# Nanobody recognition of a phage tail protein

The target is a phage tail protein: MSKNIRNLALATMSGFRHKTVDVPEWEGTTVVLREPSAEAWLRWQEIVKTGDDDTPLSVAERARRNLEADVELFIDVLCDTGMQPVFSADDREQVLAVYGPVHARLLRQSLELITDAEVIKKK

The starting nanobody, numbered sequentially along its chain, is: EVQLVESGGGLVQPGRSLTLSCAASGFSISSHSMGWYRQAPGKQRELVAAILGRNTLYADSVKGRFTISRDNAKNSIYLQMNSLRPEDTALYYCAAIEIFTKERYWGQGTQVTVSS

In silico complex, binder last:
């Protein structure tokens, strides 16, 4: 018989790694953090190319570019406990406006899924 | 101190293969978007291939012929270049972009020359 195939398909769709975390600053809300998709990483790449190191950007312009790059990944990786995205691209400006230390911490935890992938060596 | 050292370039005939290597030191490549760029004489530097985690991307001109790979234990990336063409002649650079800080580092490059 199939054992929980629905949950497996939802959790293992595209083979994304994920983890569940509690967010104390959000009243202890539980979220799921997923590693970034290839599409989000492509958009990140394009943002980081803007104002290449050879092109002079002010400190403020670079900070804004870096914030925009972080937001692109953040909206991709934040899911609810049902593995559904919390945000869509339509939310980009709203998220950009409020992006702060909690969001950055969550994004870092998501990106650590990439660095931890080498620990699991089963193919 | 951060270093990226490319190797494996050389002179090859069209249709042949070549493998480039890039060894990184001073940081772990697991937290970086790693990539290969190339610059032909008189042209701008262009992205050839990049890898982050399990995701890869390629320039259209090299899709199906080039393969980027990563070995975290050796802190290195590779570019397998098959079916080389004269238009692949360029100085090939390894690059790393730290995904949190967006700092970018470049190697000195390795020359690939494909001559008929």
């Amino acid at each position: 018989m199939s054992k929980n195939i629905r949950n497996l398909a939802l959790a293992t769709m595209s083979g994304f790694r994920h983890k569940t975390v509690d967010v104390p600053e959000w009243e202890g809300t539980t979220v799921v953090l997923r590693e970034p998709s290839a599409e989000a990483w492509l958009r990140w790449q394009e943002i980081v190319k803007t104002g290449d190191d050879d092109t002079p950007l002010s400190v403020a312009e670079r900070a804004r570019r870096n914030l925009e790059a972080d937001v692109e990944l953040f909206i991709d990786v934040l899911c609810d406990t049902g593995m559904q995205p919390v945000f869509s691209a339509d939310d980009r400006e709203q998220v950009l406006a409020v992006y702060g230390p909690v969001h950055a911490r969550l994004l870092r935890q998501s990106l650590e899924l990439i660095t931890d992938a080498e620990v699991i060596k089963k193919k | 101190e951060v270093q990226l050292v490319e190797s494996g370039g050389g002179l090859v005939q069209p249709g042949r293969s070549l493998t480039l290597s890039c060894a990184a030191s001073g940081f772990s490549i697991s937290s970086h978007s790693m990539g290969w760029y190339r610059q032909a004489p008189g042209k701008q530097r262009e992205l050839v291939a990049a890898i982050l985690g399990r995701n890869t991307l390629y320039a259209d001109s090299v899709k199906g012929r080039f393969t980027i790979s990563r070995d975290n234990a050796k802190n290195s990336i590779y570019l397998q270049m098959n079916s080389l063409r004269p238009e692949d002649t360029a100085l090939y650079y390894c690059a790393a972009i730290e995904i949190f800080t967006k700092e970018r580092y470049w190697g000195q490059g390795t020359q690939v020359t494909v001559s008929s």

Nothing here has been assayed; the structures and all effects on binding are a model's predictions.

## CDR2 beside the target's Trp41

The first step, G53I in CDR2 of the binder, is expected to reduce affinity. Gly53 only grazes the target's Ile114, whereas isoleucine lies against the target's Trp41, Trp44 and Leu111, with the nanobody docked differently. These hydrophobic contacts belong to another arrangement, so they cannot be read as additions to the original interface, which may not accommodate the branched side chain. The starting design remains the baseline.

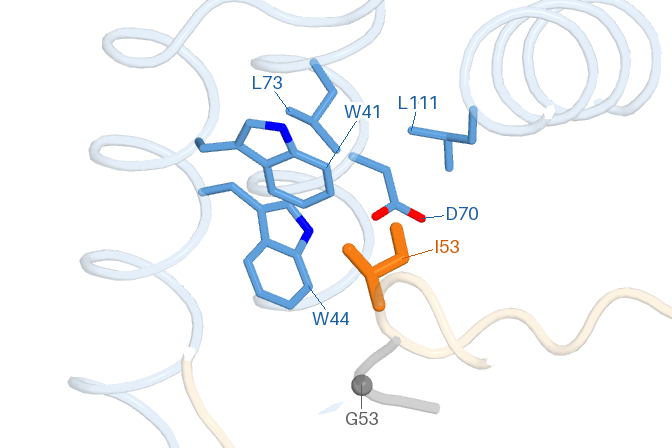
G53I near the target's Trp41, Trp44 and Leu111, with the old binder laid onto the new pose, the old side chain in gray, the new one in orange and target residues in blue. The close-ups each come from a single predicted structure, whose polar contacts are dashed; the discussion ignores those that don't recur across predictions.

The swap I51F, also in CDR2, is predicted to be severely damaging. Ile51 has only marginal contact with the target's Trp41, yet with phenylalanine in its place the complex cannot be modelled with confidence. This position usually points into the body of a nanobody, so a bulky ring might disturb the support beneath the loop. Isoleucine stays.

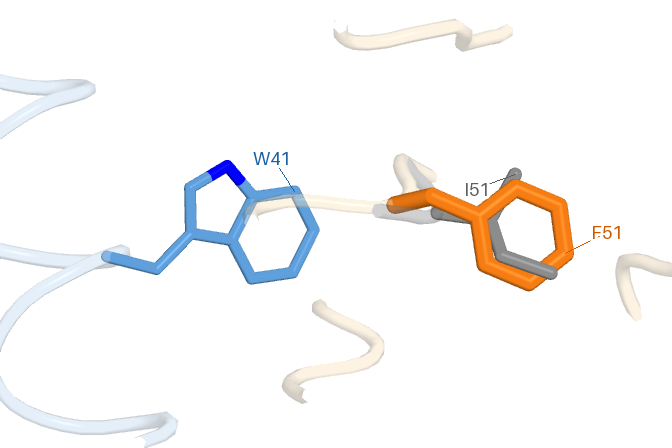
I51F beside the target's Trp41, with the variant laid onto the earlier design's pose.

Further along the loop, T56E scores about level with the baseline. Thr56 just brushes the target's Trp41; the glutamate variant adopts a different pose, in which the new side chain barely reaches the target's Arg108. The opposite charges form no salt bridge, and the swap is not carried forward.

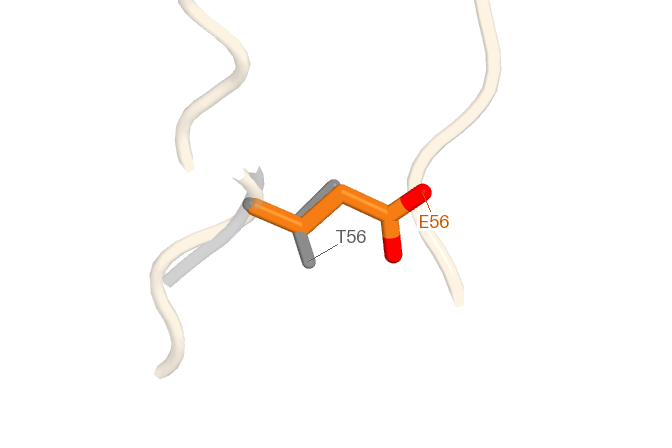
T56E, with the old binder laid onto the new pose and no target residue near enough to be drawn.

## The end of CDR3 and the loop around the target's Asp52

R104K, in CDR3, is expected to enhance affinity. Arg104 forms a salt bridge with the target's Asp52. Lysine keeps that bridge, also rests against the aspartate, and donates a hydrogen bond to the backbone of the target's Val48, although it comes close to the like charge of the target's Arg65. Its compact ammonium group may fit this spot more easily than the broad guanidinium of arginine. Lys104 enters the baseline.

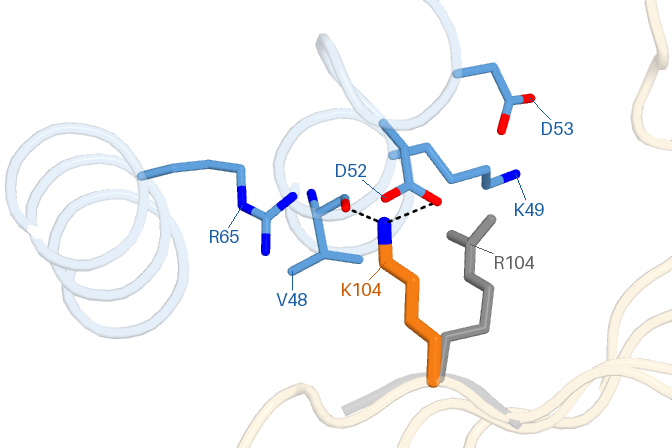
R104K among the target's Val48, Lys49, Asp52, Asp53 and Arg65.

Reversing the charge with K104E is predicted to be tolerated, with no clear gain or loss. The lysine's bonds to the target's Val48 and Asp52 disappear, and glutamate instead leans on the target's Thr50 and pairs with its Arg62 and Arg65. With both acidic and basic target residues in reach, either charge can apparently find a partner. The baseline keeps lysine.

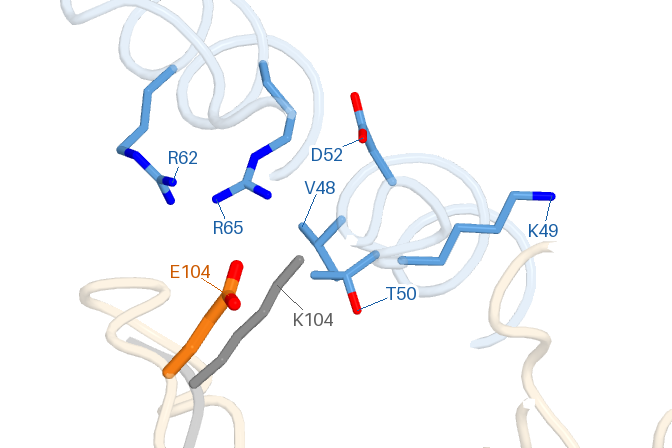
K104E with the target's Val48, Thr50, Asp52, Arg62 and Arg65.

## CDR2 and CDR1 near the target's Trp41 and Thr115

T56L leaves predicted binding essentially unchanged. Leucine, like the threonine it replaces, only skims the target's Trp41. A more hydrophobic side chain generally helps when it becomes buried, and this one seems too peripheral for that, so Thr56 is retained.

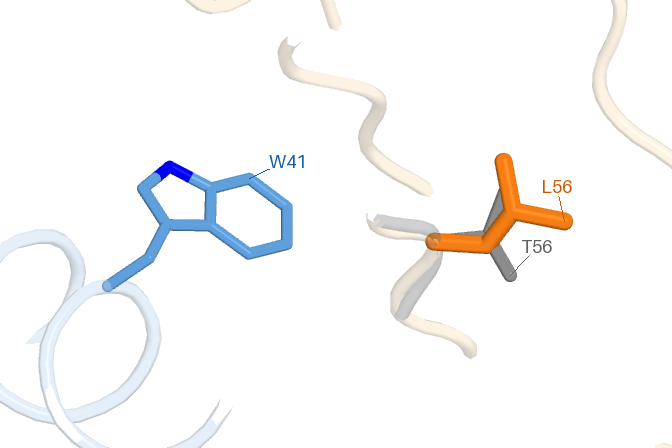
T56L next to the target's Trp41.

In CDR1, the swap S31A is predicted to be neutral. Serine and alanine both make only glancing contact with the target's Thr115, which suggests that the serine hydroxyl does little for recognition. The baseline is unchanged.

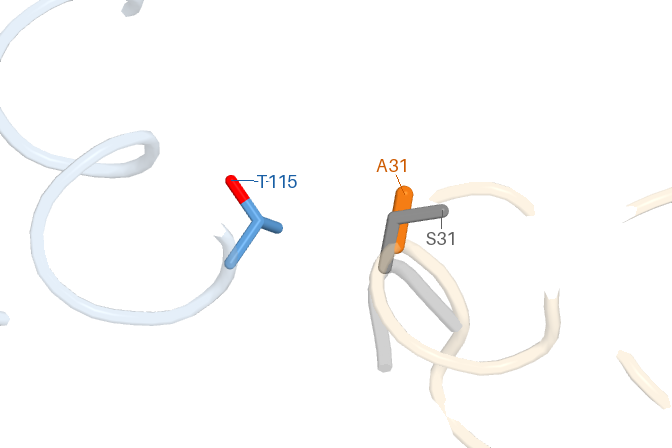
S31A next to the target's Thr115.

## CDR3 and CDR2 along the target's tryptophan-bearing helix

The next step, K102G in CDR3, is predicted to diminish binding. Lys102 lies against the target's Val48 and Asn66 and forms a salt bridge with its Asp70, while glycine holds no lasting contact at all. The binder's Phe100 picks up a contact with the target's Glu112, but this apparently does not make up for the missing side chain. Glycine may also leave the loop more flexible. The swap is set aside.

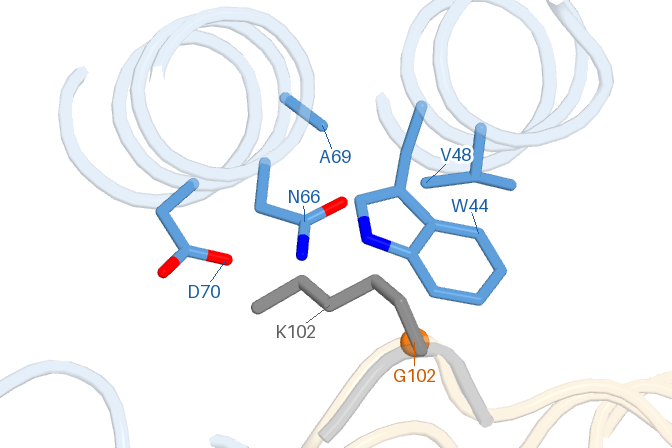
K102G facing the target's Trp44, Val48, Asn66, Ala69 and Asp70.

I97T, near the start of CDR3, scores about the same as the baseline. Isoleucine touches both Trp44 and Val48 of the target, and the smaller threonine reaches only Trp44. The contact with the valine therefore seems dispensable at this position, at least while a branched side chain still meets the indole. Ile97 stays.

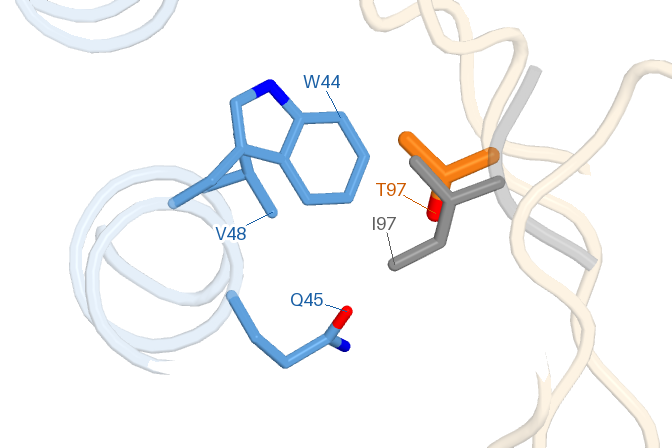
I97T against the target's Trp44, Gln45 and Val48.

Back in CDR2, T56I is expected to have little effect on affinity. Isoleucine keeps the branching of threonine and gives up its hydroxyl, but remains at the fringe of the target's Trp41, much as leucine does. It is not adopted.

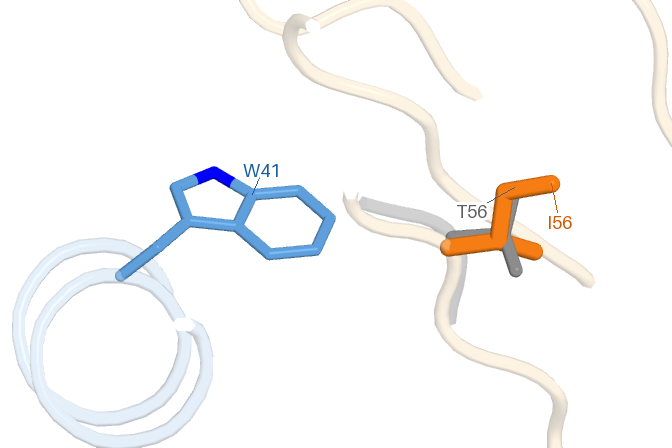
T56I beside the target's Trp41.

With K102N in CDR3, the nanobody is predicted to bind more tightly. Asparagine gives up the salt bridge to the target's Asp70 and hydrogen-bonds to that residue instead, as well as to the target's Trp44 and the backbone of its Asn66. Packing against the target's Val48 and Asn66 persists and extends to Trp44. Elsewhere, the binder's Phe100 and Lys104 settle against the target's Glu112 and Val48 respectively, while the binder's Asn55 leaves the target's Ala38.

A short amide can both donate and accept hydrogen bonds, and it probably satisfies this cluster of polar groups better than a charge at the end of a long chain. Asn102 joins Lys104 in the baseline.

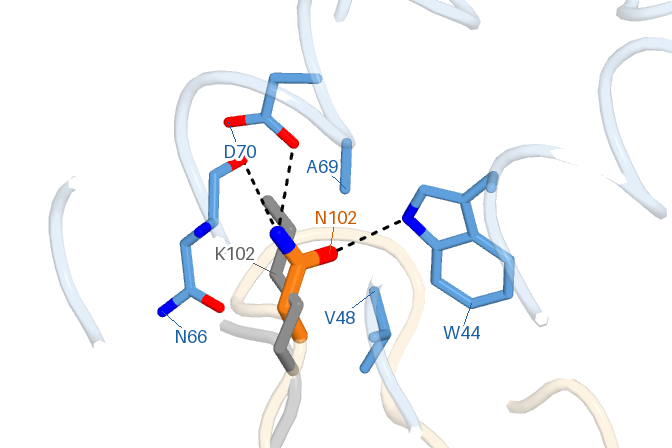
K102N among the target's Trp44, Val48, Asn66, Ala69 and Asp70.

## The two ends of the helix, at the target's Ala38 and Val48

N55L, in CDR2, is predicted to be tolerated without improving on the baseline. Asn55 rests on the target's Trp41, and leucine keeps that contact while also reaching the target's Ala38. The extra nonpolar contact brings no evident benefit, and asparagine is kept.

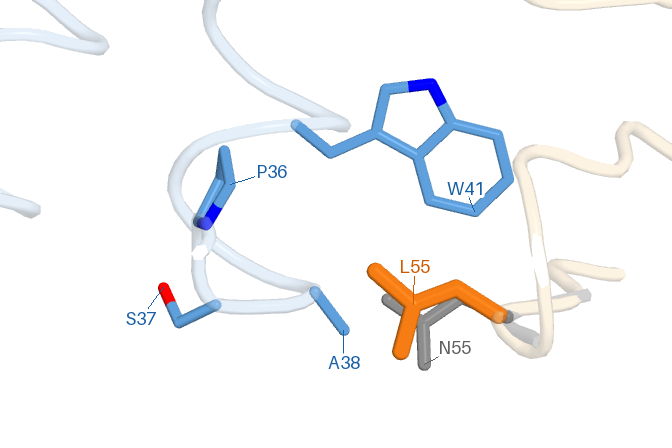
N55L by the target's Pro36, Ser37, Ala38 and Trp41.

In CDR3, K104H scores on a par with the baseline. Histidine loses the salt bridge to the target's Asp52 and the hydrogen bond to the backbone of its Val48, and makes only faint contact with the target's Val48 and Arg65. Relief of the repulsion between lysine and that arginine may offset the loss. Since lysine, glutamate and histidine all fare similarly, the earlier gain may owe as much to removing the binder's arginine as to any bond that lysine makes. Lys104 remains.

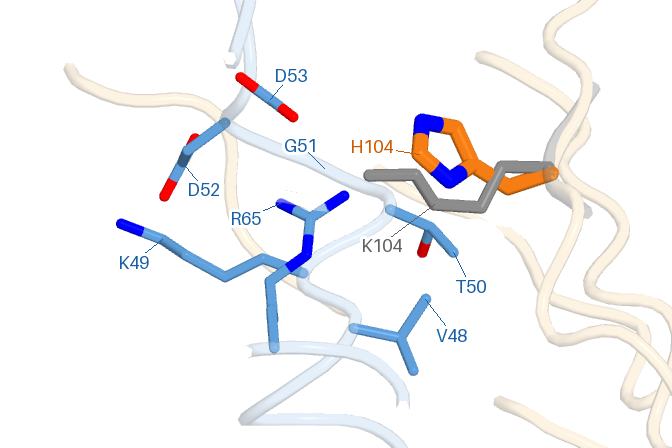
K104H with the target's Val48, Arg65 and the loop around Asp52.

## CDR2 across the target's Trp41, Leu42 and Ile114

The swap L57N in CDR2 is predicted to be advantageous. Leucine sits against the target's Trp41 and Leu42, and asparagine sits against the same residues with no new hydrogen bond to the target, so the contacts do not explain the gain. Asn57 is carried forward with Asn102 and Lys104.

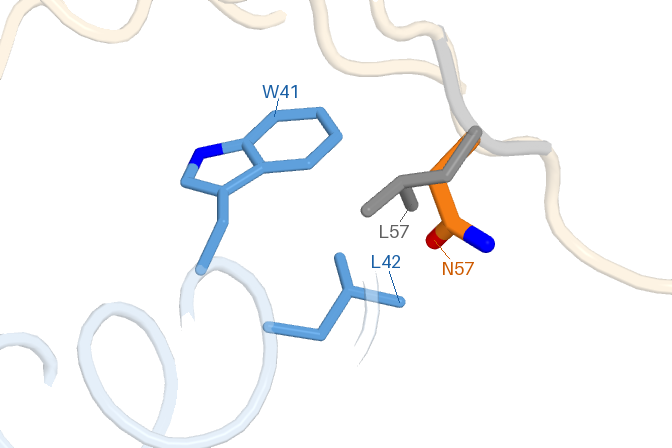
L57N against the target's Trp41 and Leu42.

Shortening another CDR2 leucine, through L52A, is expected to reduce affinity. Leu52 spans the target's Trp41 and Ile114, whereas alanine reaches only the tryptophan. The effect spreads: the binder's Ser33 loses its hydrogen bond to the target's Trp41, and the binder's Ala50 and Asn57 no longer lie against that ring.

New polar contacts appear, from the binder's Tyr37 to the target's Gln45, from its Arg45 to the target's Asp53, and from its Asn55 to the backbone of the target's Pro36, but they do not seem to compensate. Leucine probably helps to seat the whole group of residues around the tryptophan, and it is retained.

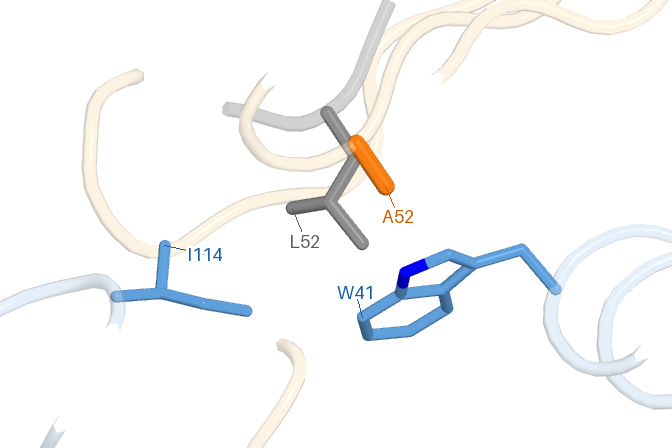
L52A with the target's Trp41 and Ile114.

T56Q makes no appreciable difference to predicted binding. Glutamine offers a longer polar side chain, yet it has the same slight contact with the target's Trp41 as threonine. Acidic, aliphatic and amide replacements have now all scored level at this position, and the baseline keeps Thr56.

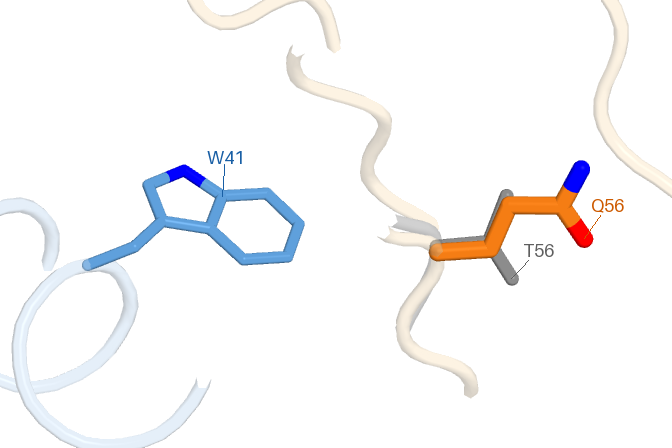
T56Q near the target's Trp41.

## CDR3 at the target's Asp70, CDR2 at its Ile114

The N102Q variant is predicted to bind more weakly. Glutamine carries the same amide as asparagine, one methylene further out. It fits against the target's Trp44, Val48 and Asn66 and still hydrogen-bonds to its Asp70, but the hydrogen bonds to Trp44 and the Asn66 backbone are gone. The binder's Asn55 regains contact with the target's Ala38 without rescuing the result. The site appears to depend on exactly where the amide is held, and Asn102 stays.

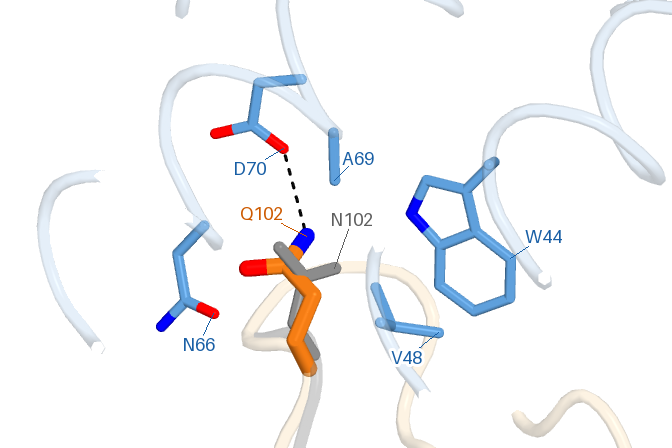
N102Q among the target's Trp44, Val48, Asn66, Ala69 and Asp70.

G53N, in CDR2, scores below the baseline. Gly53 lightly touches the target's Ile114 and Glu118, and asparagine merely brushes its Arg17. Nearby, the binder's Ser33 and Ala50 lose their respective hydrogen bond and packing with the target's Trp41, and its Leu52 parts from the target's Ile114. In exchange, the binder's Tyr37 and Leu47 meet the target's Gln45, and its Asn55 meets the target's Ala38.

Both a hydrophobic and a polar replacement are thus predicted to be damaging here, which suggests that the loop needs the small size or backbone freedom of glycine. Gly53 is kept.

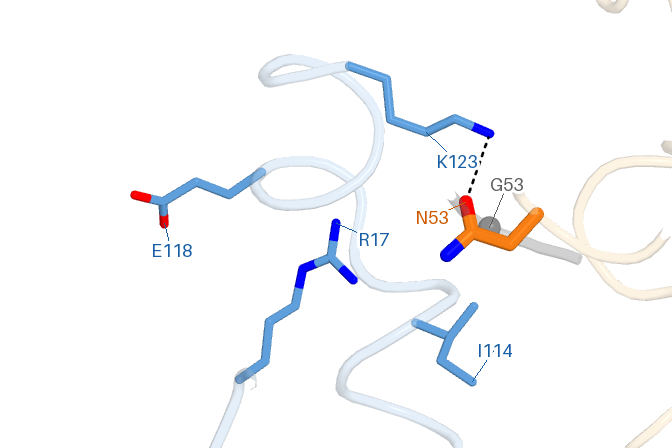
G53N with the target's Arg17, Ile114, Glu118 and Lys123.

## The interface as a whole

The best design of the series carries L57N/K102N/R104K. It scores far above the starting nanobody, and its interface is predicted with confidence.

Its sequence is: EVQLVESGGGLVQPGRSLTLSCAASGFSISSHSMGWYRQAPGKQRELVAAILGRNTNYADSVKGRFTISRDNAKNSIYLQMNSLRPEDTALYYCAAIEIFTNEKYWGQGTQVTVSS

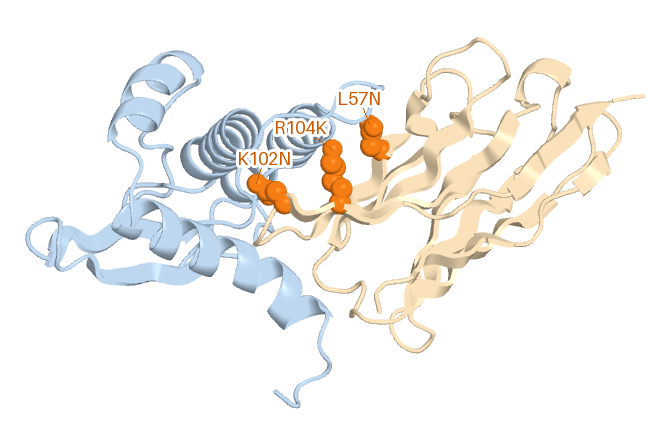
The whole final complex, with the target in pale blue, the binder in pale orange and the side chains of L57N/K102N/R104K as orange spheres.

The predictions favor a binder that closes around the target's Trp41 and Trp44. The binder's Ala50, Leu52, Asn55 and Asn57 gather on Trp41, its Ile97 and Ile99 cover Trp44, and its Ser33 touches Trp44 while hydrogen-bonding to the target's Trp41 and Gln45. Around this center, the binder's Phe100 lies along the target helix from Arg108 to Thr115, and its Arg54 and Arg70 pair with the target's Glu35 and Glu118 respectively. Many of these positions are never varied, so their importance is inferred from the modelled contacts alone.

Among the binder positions that are varied, the predictions favor a hydrophobic side chain at 52 long enough to bridge the target's Trp41 and Ile114, glycine at 53, and a short amide at 102 that can bond to the target's Trp44, Asn66 backbone and Asp70 together. Asparagine is preferred to leucine at 57, for no evident structural reason. At 104 lysine is preferred to arginine, but a positive charge is not required, since glutamate and histidine do about as well. Positions 31, 55, 56 and 97 accept the swaps tried without benefit.

The predictions argue most strongly against phenylalanine at 51, and also against adding a side chain at 53, trimming Leu52, or removing or lengthening the side chain at 102. New contacts elsewhere are not expected to repay a loosened hold on the target's Trp41.